Client: The surface my minibinder covers, on a ketosteroid isomerase-like protein from Alphaproteobacteria, is a largely hydrophobic patch of strands and helix, bordered by loops.

The target is: MKTSPIRLSFAACSCFLAVSCASLPTNSANEELRLMETSREWSQAAASGDVDAIIRYWADDAVVLMSGLPTFRGKEAIRTYVTESMKLPGFRISWEPVEAHVSASGDMGYLLERTQVTVPGPSGGLETQQFRTVTIWRKQGDGSWRNVVDIATPGAGATQAH

The starting binder is: MSVKELLEKLKRLLEEYEKSGGDEEKKKQIMEMMKKLVNAVYPNASEEEKQELMAEWIFLLIFAKSNGKDLSAVFKELFSILESVVKDDDDDDD

Predicted structure:
């Protein structure tokens, strides 16, 4: 608890603004925040290099789609991909969710994300590549979220992020 | 040797690799040629072309150490991008 809920101005009934803001989130909005936090935790797990911690975020039937590559289906194929990535000298990956959308039933959602991957470049030295990532998630019976589809496409194209 | 000559040589190596069923010696030759071509093409590529090249470069690096894996699909995709970049950079046929 870094700040008091009483940050509001003294000139008005200050608690009304805080209470009004707190009462706005819907069930879907709460799950959207939870899904975004799940993705941030996943990015932290990837930064640790612990392959088992990374793999836990995928569902057993998950698929990973990347431009120009065969589909990776299931945790074993995905584990191989993740394991080989971590062996590259200077490999780093991180991402941040930008948008979250959860179904009315609350059992499926998707994220639009920015992903950065650092590898040795063709000219030597480390280079960082941007990807736009779409991740599709299924909520489990225990309330946790698992990724079922992971789609990556290079860069942002013609425009900067807005 | 020109970038176009390197591309023609690489195309032949890819055909030989496919016919061999994924021969490991040919895989190494193709990997070396791919690195050479990407390095030659990359500095003059457009920003969008650089992003496409880097995405496939990353996948090539990840799978380069996978003994026994058939890399035909990755090789074909990277070759297609290299071909496209060379054609977009060239408004004449040498």
């Amino acid at each position: 608890m870094k700040t008091s809920p009483i940050r509001l101005s003294f000139a008005a009934c200050s608690c009304f603004l805080a209470v009004s803001c707190a009462s706005l989130p819907t069930n879907s909005a709460n799950e959207e925040l939870r899904l975004m936090e799940t993705s941030r935790e996943w990015s932290q797990a990837a930064a640790s290099g612990d392959v088992d911690a990374i793999i836990r975020y995928w569902a057993d039937d998950a698929v990973v789609l990347m431009s120009g590559l065969p589909t990776f289906r299931g945790k074993e194929a995905i584990r191989t991909y993740v394991t080989e990535s971590m062996k590259l000298p200077g490999f780093r990956i991180s991402w941040e969710p930008v948008e979250a959308h959860v179904s009315a039933s609350g059992d499926m959602g998707y994220l639009l994300e920015r992903t950065q991957v650092t590898v040795p470049g063709p000219s030597g030295g480390l280079e960082t590549q941007q990807f736009r990532t779409v991740t599709i998630w299924r909520k489990q019976g225990d309330g946790s979220w698992r990724n079922v589809v992971d789609i990556a496409t290079p860069g942002a194209g013609a425009t900067q992020a807005h | 040797m020109s970038v176009k000559e390197l591309l023609e040589k690489l195309k032949r190596l890819l055909e030989e690799y496919e016919k061999s069923g994924g021969d490991e010696e040919k895989k190494k030759q193709i990997m070396e040629m791919m690195k050479k071509l990407v390095n030659a093409v990359y500095p003059n590529a457009s920003e969008e072309e650089k992003q496409e090249l880097m995405a496939e470069w990353i996948f090539l690096l990840i799978f380069a150490k996978s003994n026994g894996k058939d890399l035909s699909a990755v090789f074909k995709e990277l070759f297609s991008i290299l071909e496209s970049v060379v054609k977009d950079d060239d408004d004449d046929d040498d």

Consultant: The binder's third helix lies across that patch, its second meets the target loop around P122, and its fourth meets target G68 and L69. All structures and binding outcomes here are computational estimates, and none has been measured.

Client: The first trial mutates the binder with M34Q+Q51D+F63L. M34 has no stable target contact, Q51 grazes target Q129 and P154 to A156, and F63 rests on target F72.

Consultant: It ranks far lower than the start, with no reliable bound pose. That leaves no contacts to interpret, and this trial cannot separate the three mutations.

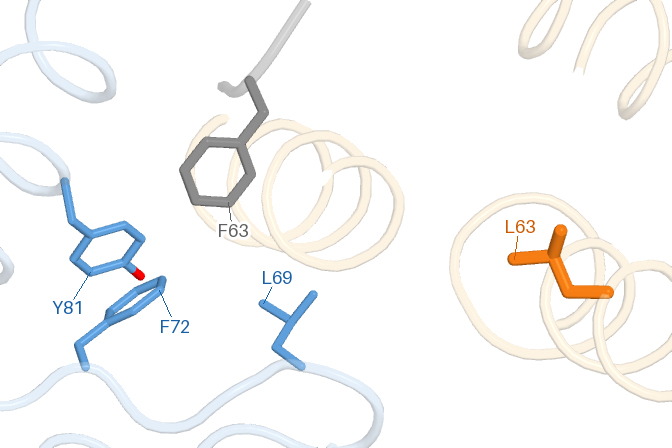
F63L overlaid on the earlier pose near target L69, F72 and Y81, with the old side chain gray, the new orange and target residues blue. In every panel, a dashed line is a polar contact in that particular model; the text goes by what most predictions agree on, which may be fewer bonds.

Client: What about Q51D+A73Y? Q51 has the same light contacts, and A73 just brushes target G68.

Consultant: Again the variant ranks far lower and cannot be placed confidently. Both losses share Q51D, which suggests the added negative charge is unwelcome in this sequence.

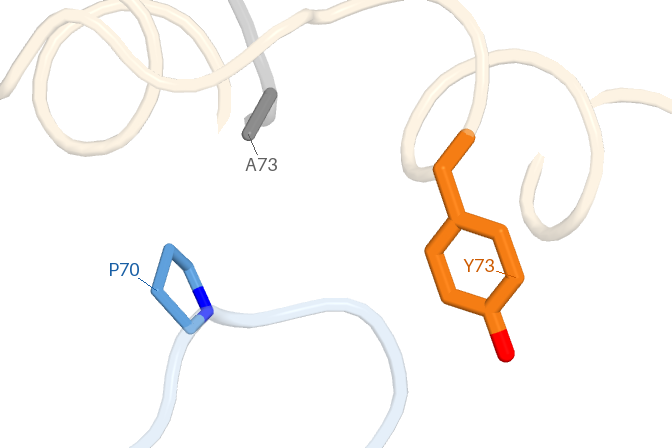
A73Y overlaid on the earlier pose, near target P70.

Client: And A73Y alone, replacing that alanine beside target G68?

Consultant: The ranking is about unchanged. The tyrosine finds no lasting partner, though nearby contacts shift. This points toward Q51D, alone or in combination, as the cause of the previous loss.

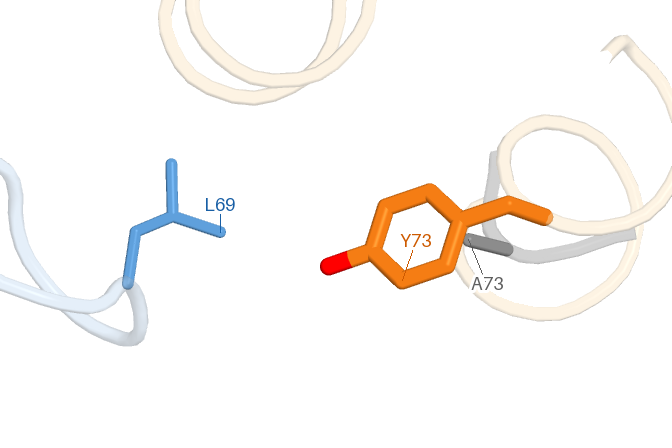
A73Y near target L69, with the old binder overlaid on the new pose.

Client: Next is V38I+F59N. V38 sits against target P122, and F59 against target M66 and L69.

Consultant: This ranks higher and becomes the parent sequence, on which further mutations are made. I38 stays on target P122, while N59 keeps target L69 and hydrogen bonds to the backbone of target S67. Binder Y42 loses its hydrogen bond to target E127. An amide may suit the loop's exposed backbone better than a phenyl ring, but the gain belongs to the pair.

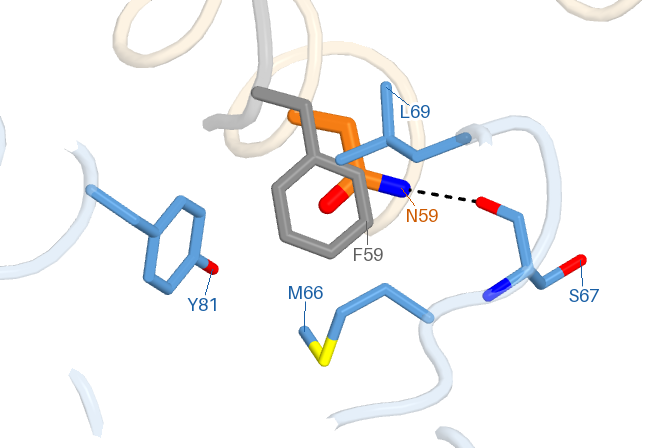
F59N with target M66, S67, L69 and Y81.

Client: What does Y42R do, with Y42 now only skimming target E127?

Consultant: It ranks far lower than the parent sequence, and no dependable pose emerges. Arginine near glutamate looks complementary, so the contacts leave this unexplained.

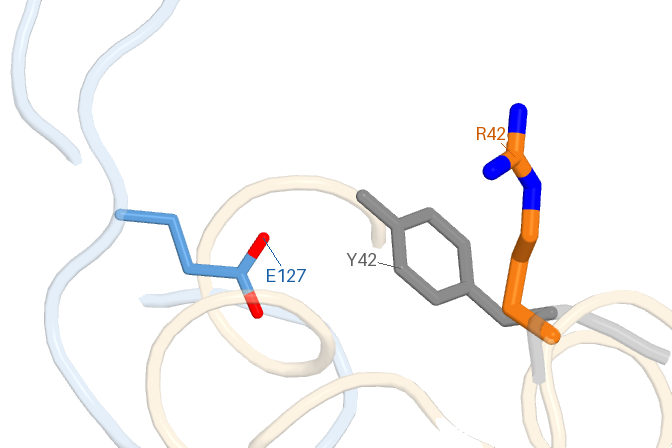
Y42R overlaid on the earlier pose, beside target E127.

Client: Consider E56Q+N59P. E56 grazes target S67 and G68, while N59 bonds to target S67 and touches target L69.

Consultant: The result is roughly a tie, so neither is kept. P59 still touches target L69, and Q56 now bonds to the target S67 backbone. Proline cannot donate that hydrogen bond, so glutamine may be compensating.

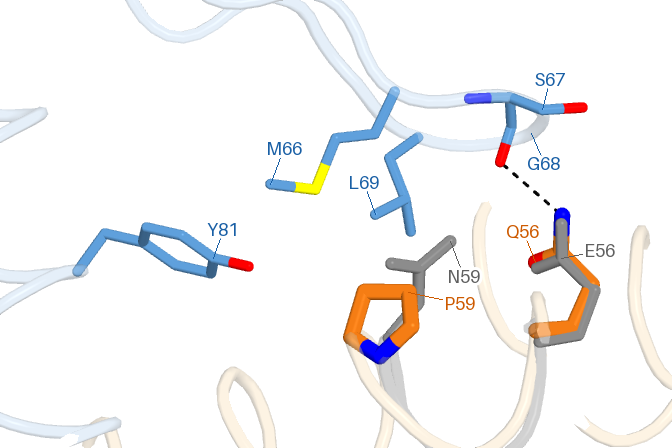
E56Q+N59P with target M66 to L69 and Y81.

Client: How does K65N fare? K65 lies in a binder loop, just reaching target E84.

Consultant: It ranks higher and is carried forward. N65 only brushes target E84 and L88, too little to explain the gain. Asparagine often suits turns, so the benefit might lie in the binder's own shape.

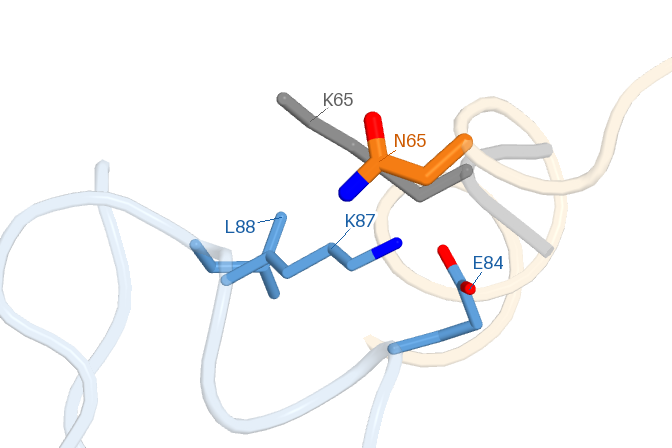
K65N near target E84, K87 and L88.

Client: Then L61M, in the third helix, where leucine nestles against target L88, V119 and P120?

Consultant: That ranks about level, and leucine stays. Methionine keeps target L88 and P120 but loses V119, suggesting some latitude among similarly sized hydrophobic side chains.

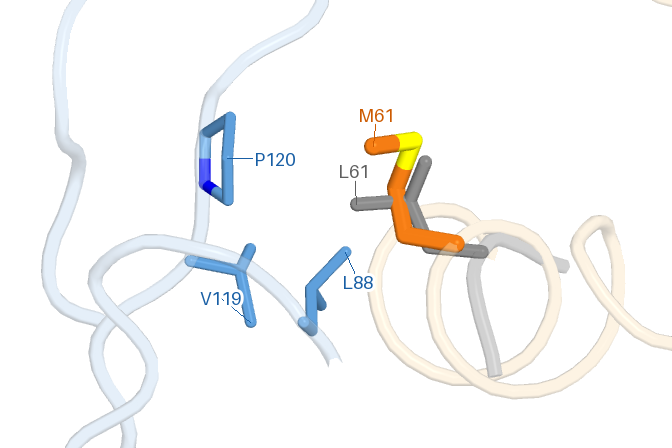
L61M with target L88, V119 and P120.

Client: Now Y42R+E77Y. Y42 has no persistent contact at this point, and E77, in the fourth helix, lies against target G68.

Consultant: The pair ranks higher, and both join the parent sequence. R42 rests on target P122 and forms a salt bridge with target E127, while Y77 covers target S67 and G68. Charge pairing and a flat ring over exposed backbone could both help. Since Y42R alone ranks far lower in the earlier sequence, its value seems to depend on context, perhaps binder Y77 or N65.

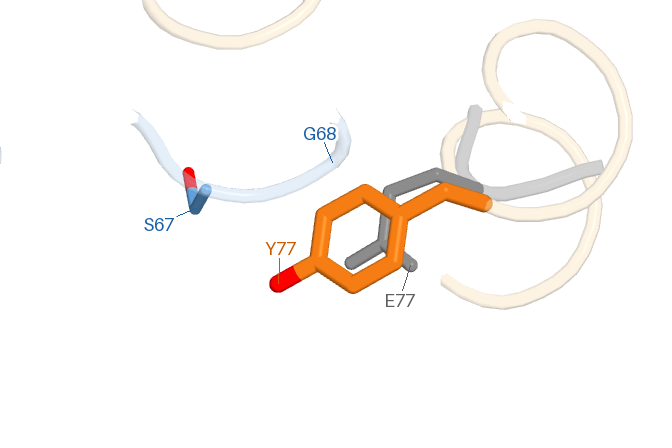
E77Y beside target S67 and G68.

Client: What happens with A55R+L61N? A55 meets target F131 and P154, and L61 meets target L88, V119 and P120.

Consultant: The design ranks far lower. R55 keeps alanine's partners, but N61 retains only target L88, and binder E56 and N59 lose their hydrogen bonds to target S67. Arginine may crowd a tight space, or asparagine may leave hydrophobic surface poorly covered; neither is isolated.

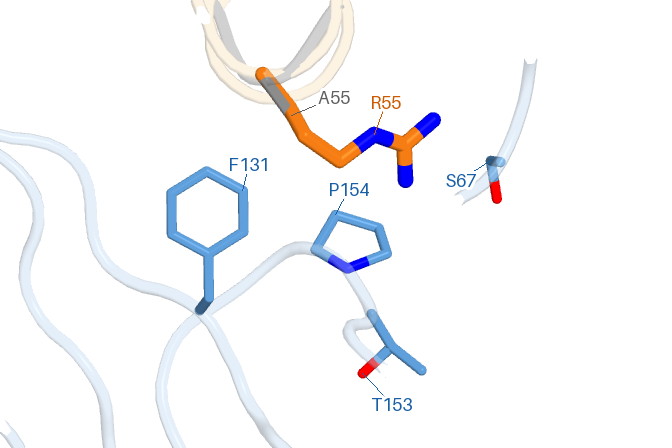
A55R with target S67, F131, T153 and P154.

Client: Next comes Q51D+L53I+G68P. Q51 now contacts target Q129 and bonds to the backbone of target G155. Binder L53 and G68 have no regular target partners.

Consultant: This one ranks higher, and all three are kept. D51 hydrogen bonds to target Q129 and fits against target P154 and G155, and binder M54 regains target P122. I53 and P68 form no steady contacts but could influence the fold. Given the early losses with Q51D, the surrounding sequence probably determines whether aspartate fits.

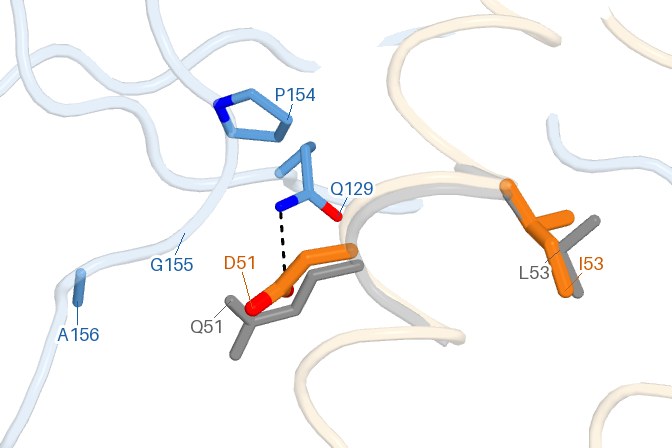
Q51D+L53I with target Q129, P154, G155 and A156.

Client: What about A73Y on this parent sequence, where A73 has no consistent contact?

Consultant: The rank hardly moves, so alanine remains. Y73 lies on target G68 and L69, and binder Y77 gains a hydrogen bond to target S67. Extra contact at the rim apparently adds little to predicted binding.

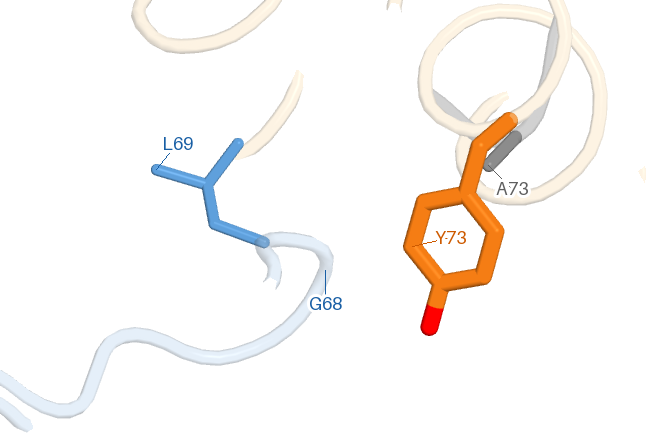
A73Y beside target G68 and L69.

Client: And M31I+D70L? M31, in the second helix, lacks a stable target contact, while D70, in the fourth, grazes target P70.

Consultant: They rank about even with the parent sequence, which stands. L70 settles on target P70, but binder F63 loses that contact and binder N59 loses its bond to target S67. The gains and losses may cancel.

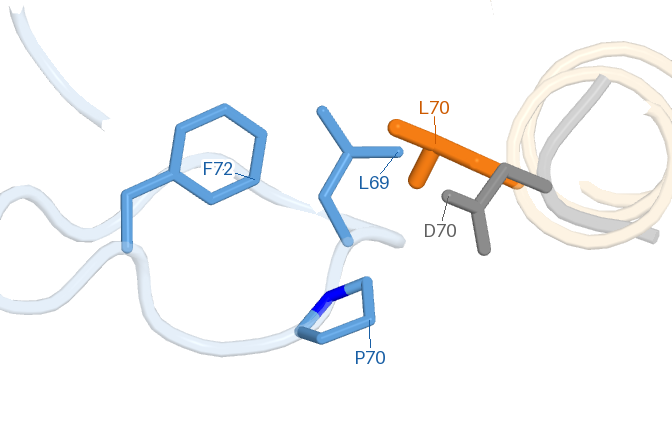
D70L with target L69, P70 and F72.

Client: How about L14I+S72L+A73Y? Binder L14 is in the first helix, the others are in the fourth, and none steadily touches the target.

Consultant: There is no clear change in rank, and none is adopted. Only Y73 engages, spanning target G68 to P70, while binder F63 loses target P70. The tyrosine may partly be trading one contact for another.

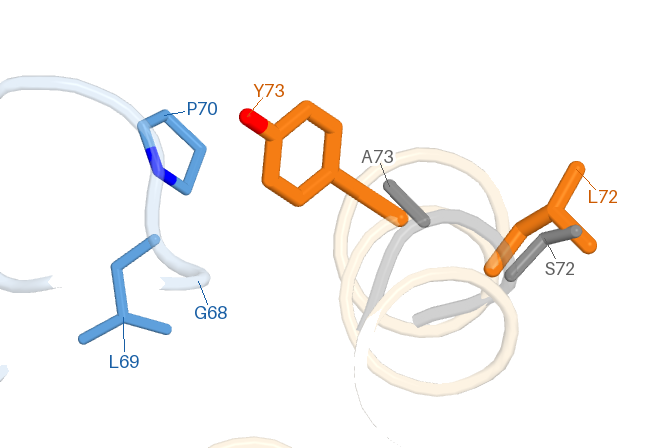
S72L+A73Y near target G68, L69 and P70.

Client: What does R42H do to the design? The arginine contacts target P122 and pairs with target E127.

Consultant: It ranks far lower, with no trustworthy pose. Histidine is shorter and mostly neutral, so it probably cannot maintain a salt bridge this parent sequence seems to rely on.

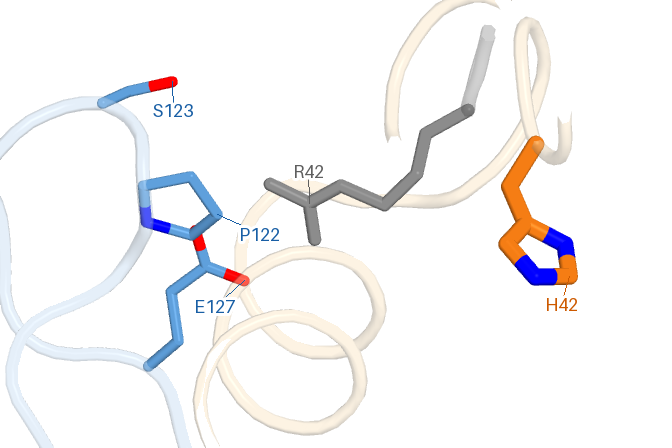
R42H overlaid on the earlier pose, near target P122, S123 and E127.

Client: And K35R+F63L? K35 leans on target P122, and F63 on target L69, P70 and F72.

Consultant: The variant ranks about the same and is not kept. R35 holds target P122, while L63 touches target L69 and Y81, and binder N59 gains a hydrogen bond to target Y81. These contacts may offset the missing ring, so F63L is tolerated at least in this combination.

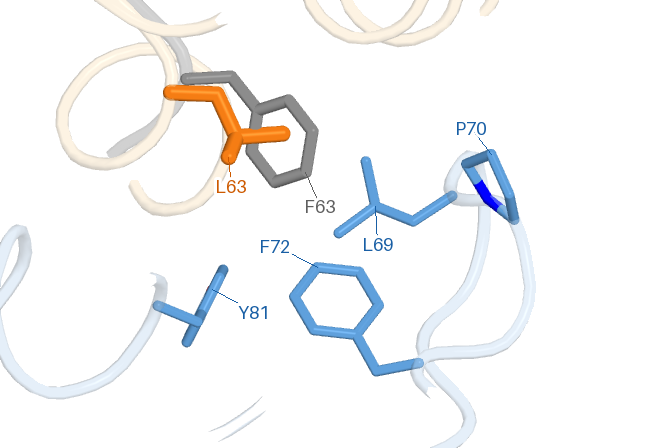
F63L with target L69, P70, F72 and Y81.

Client: Which design comes out best overall?

Consultant: The one carrying V38I+Y42R+Q51D+L53I+F59N+K65N+G68P+E77Y, which ranks far higher than the start and has a confidently predicted interface.

Its sequence is: MSVKELLEKLKRLLEEYEKSGGDEEKKKQIMEMMKKLINAVRPNASEEEKDEIMAEWINLLIFANSNPKDLSAVFKYLFSILESVVKDDDDDDD

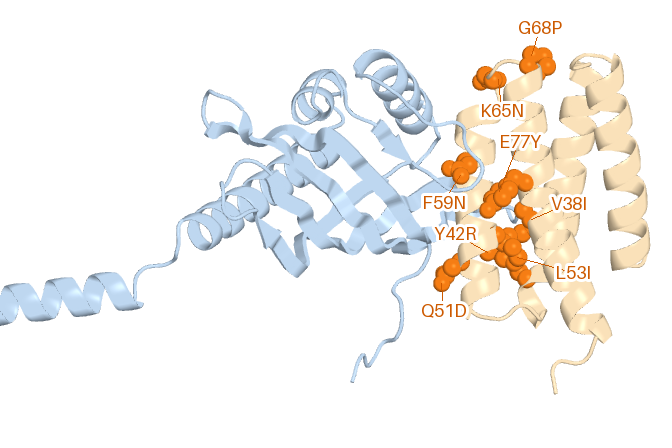
The final complex, with the target pale blue, the binder pale orange and side chains that differ from the start as orange spheres.

Client: So what does this target want from a binder?

Consultant: The predictions favor a hydrophobic face on the third helix: small A55 against target F131 and P154, I58 on the target strands, leucine or methionine at 61 beside target L88, I62 on target Y81, and phenylalanine or leucine at 63 beside target L69. Binder W57 bonds to the target P120 backbone and, with binder K35, I38, N39 and M54, surrounds target P122. The roles of binder N39, M54, W57, I58 and I62 rest on modelled contacts alone.

Around that face, they favor a hydrogen bond donor such as N59 for the target S67 backbone, R42 for target E127 together with Y77 over target G68, and D51 near target Q129. Both R42 and D51 also appear in large losses in earlier sequences, so they need judging in context. Added bulk at binder 70 or 73 brings no clear predicted gain. The changes to avoid are histidine in place of the established R42, and a bulky charge at 55 combined with a short polar side chain at 61.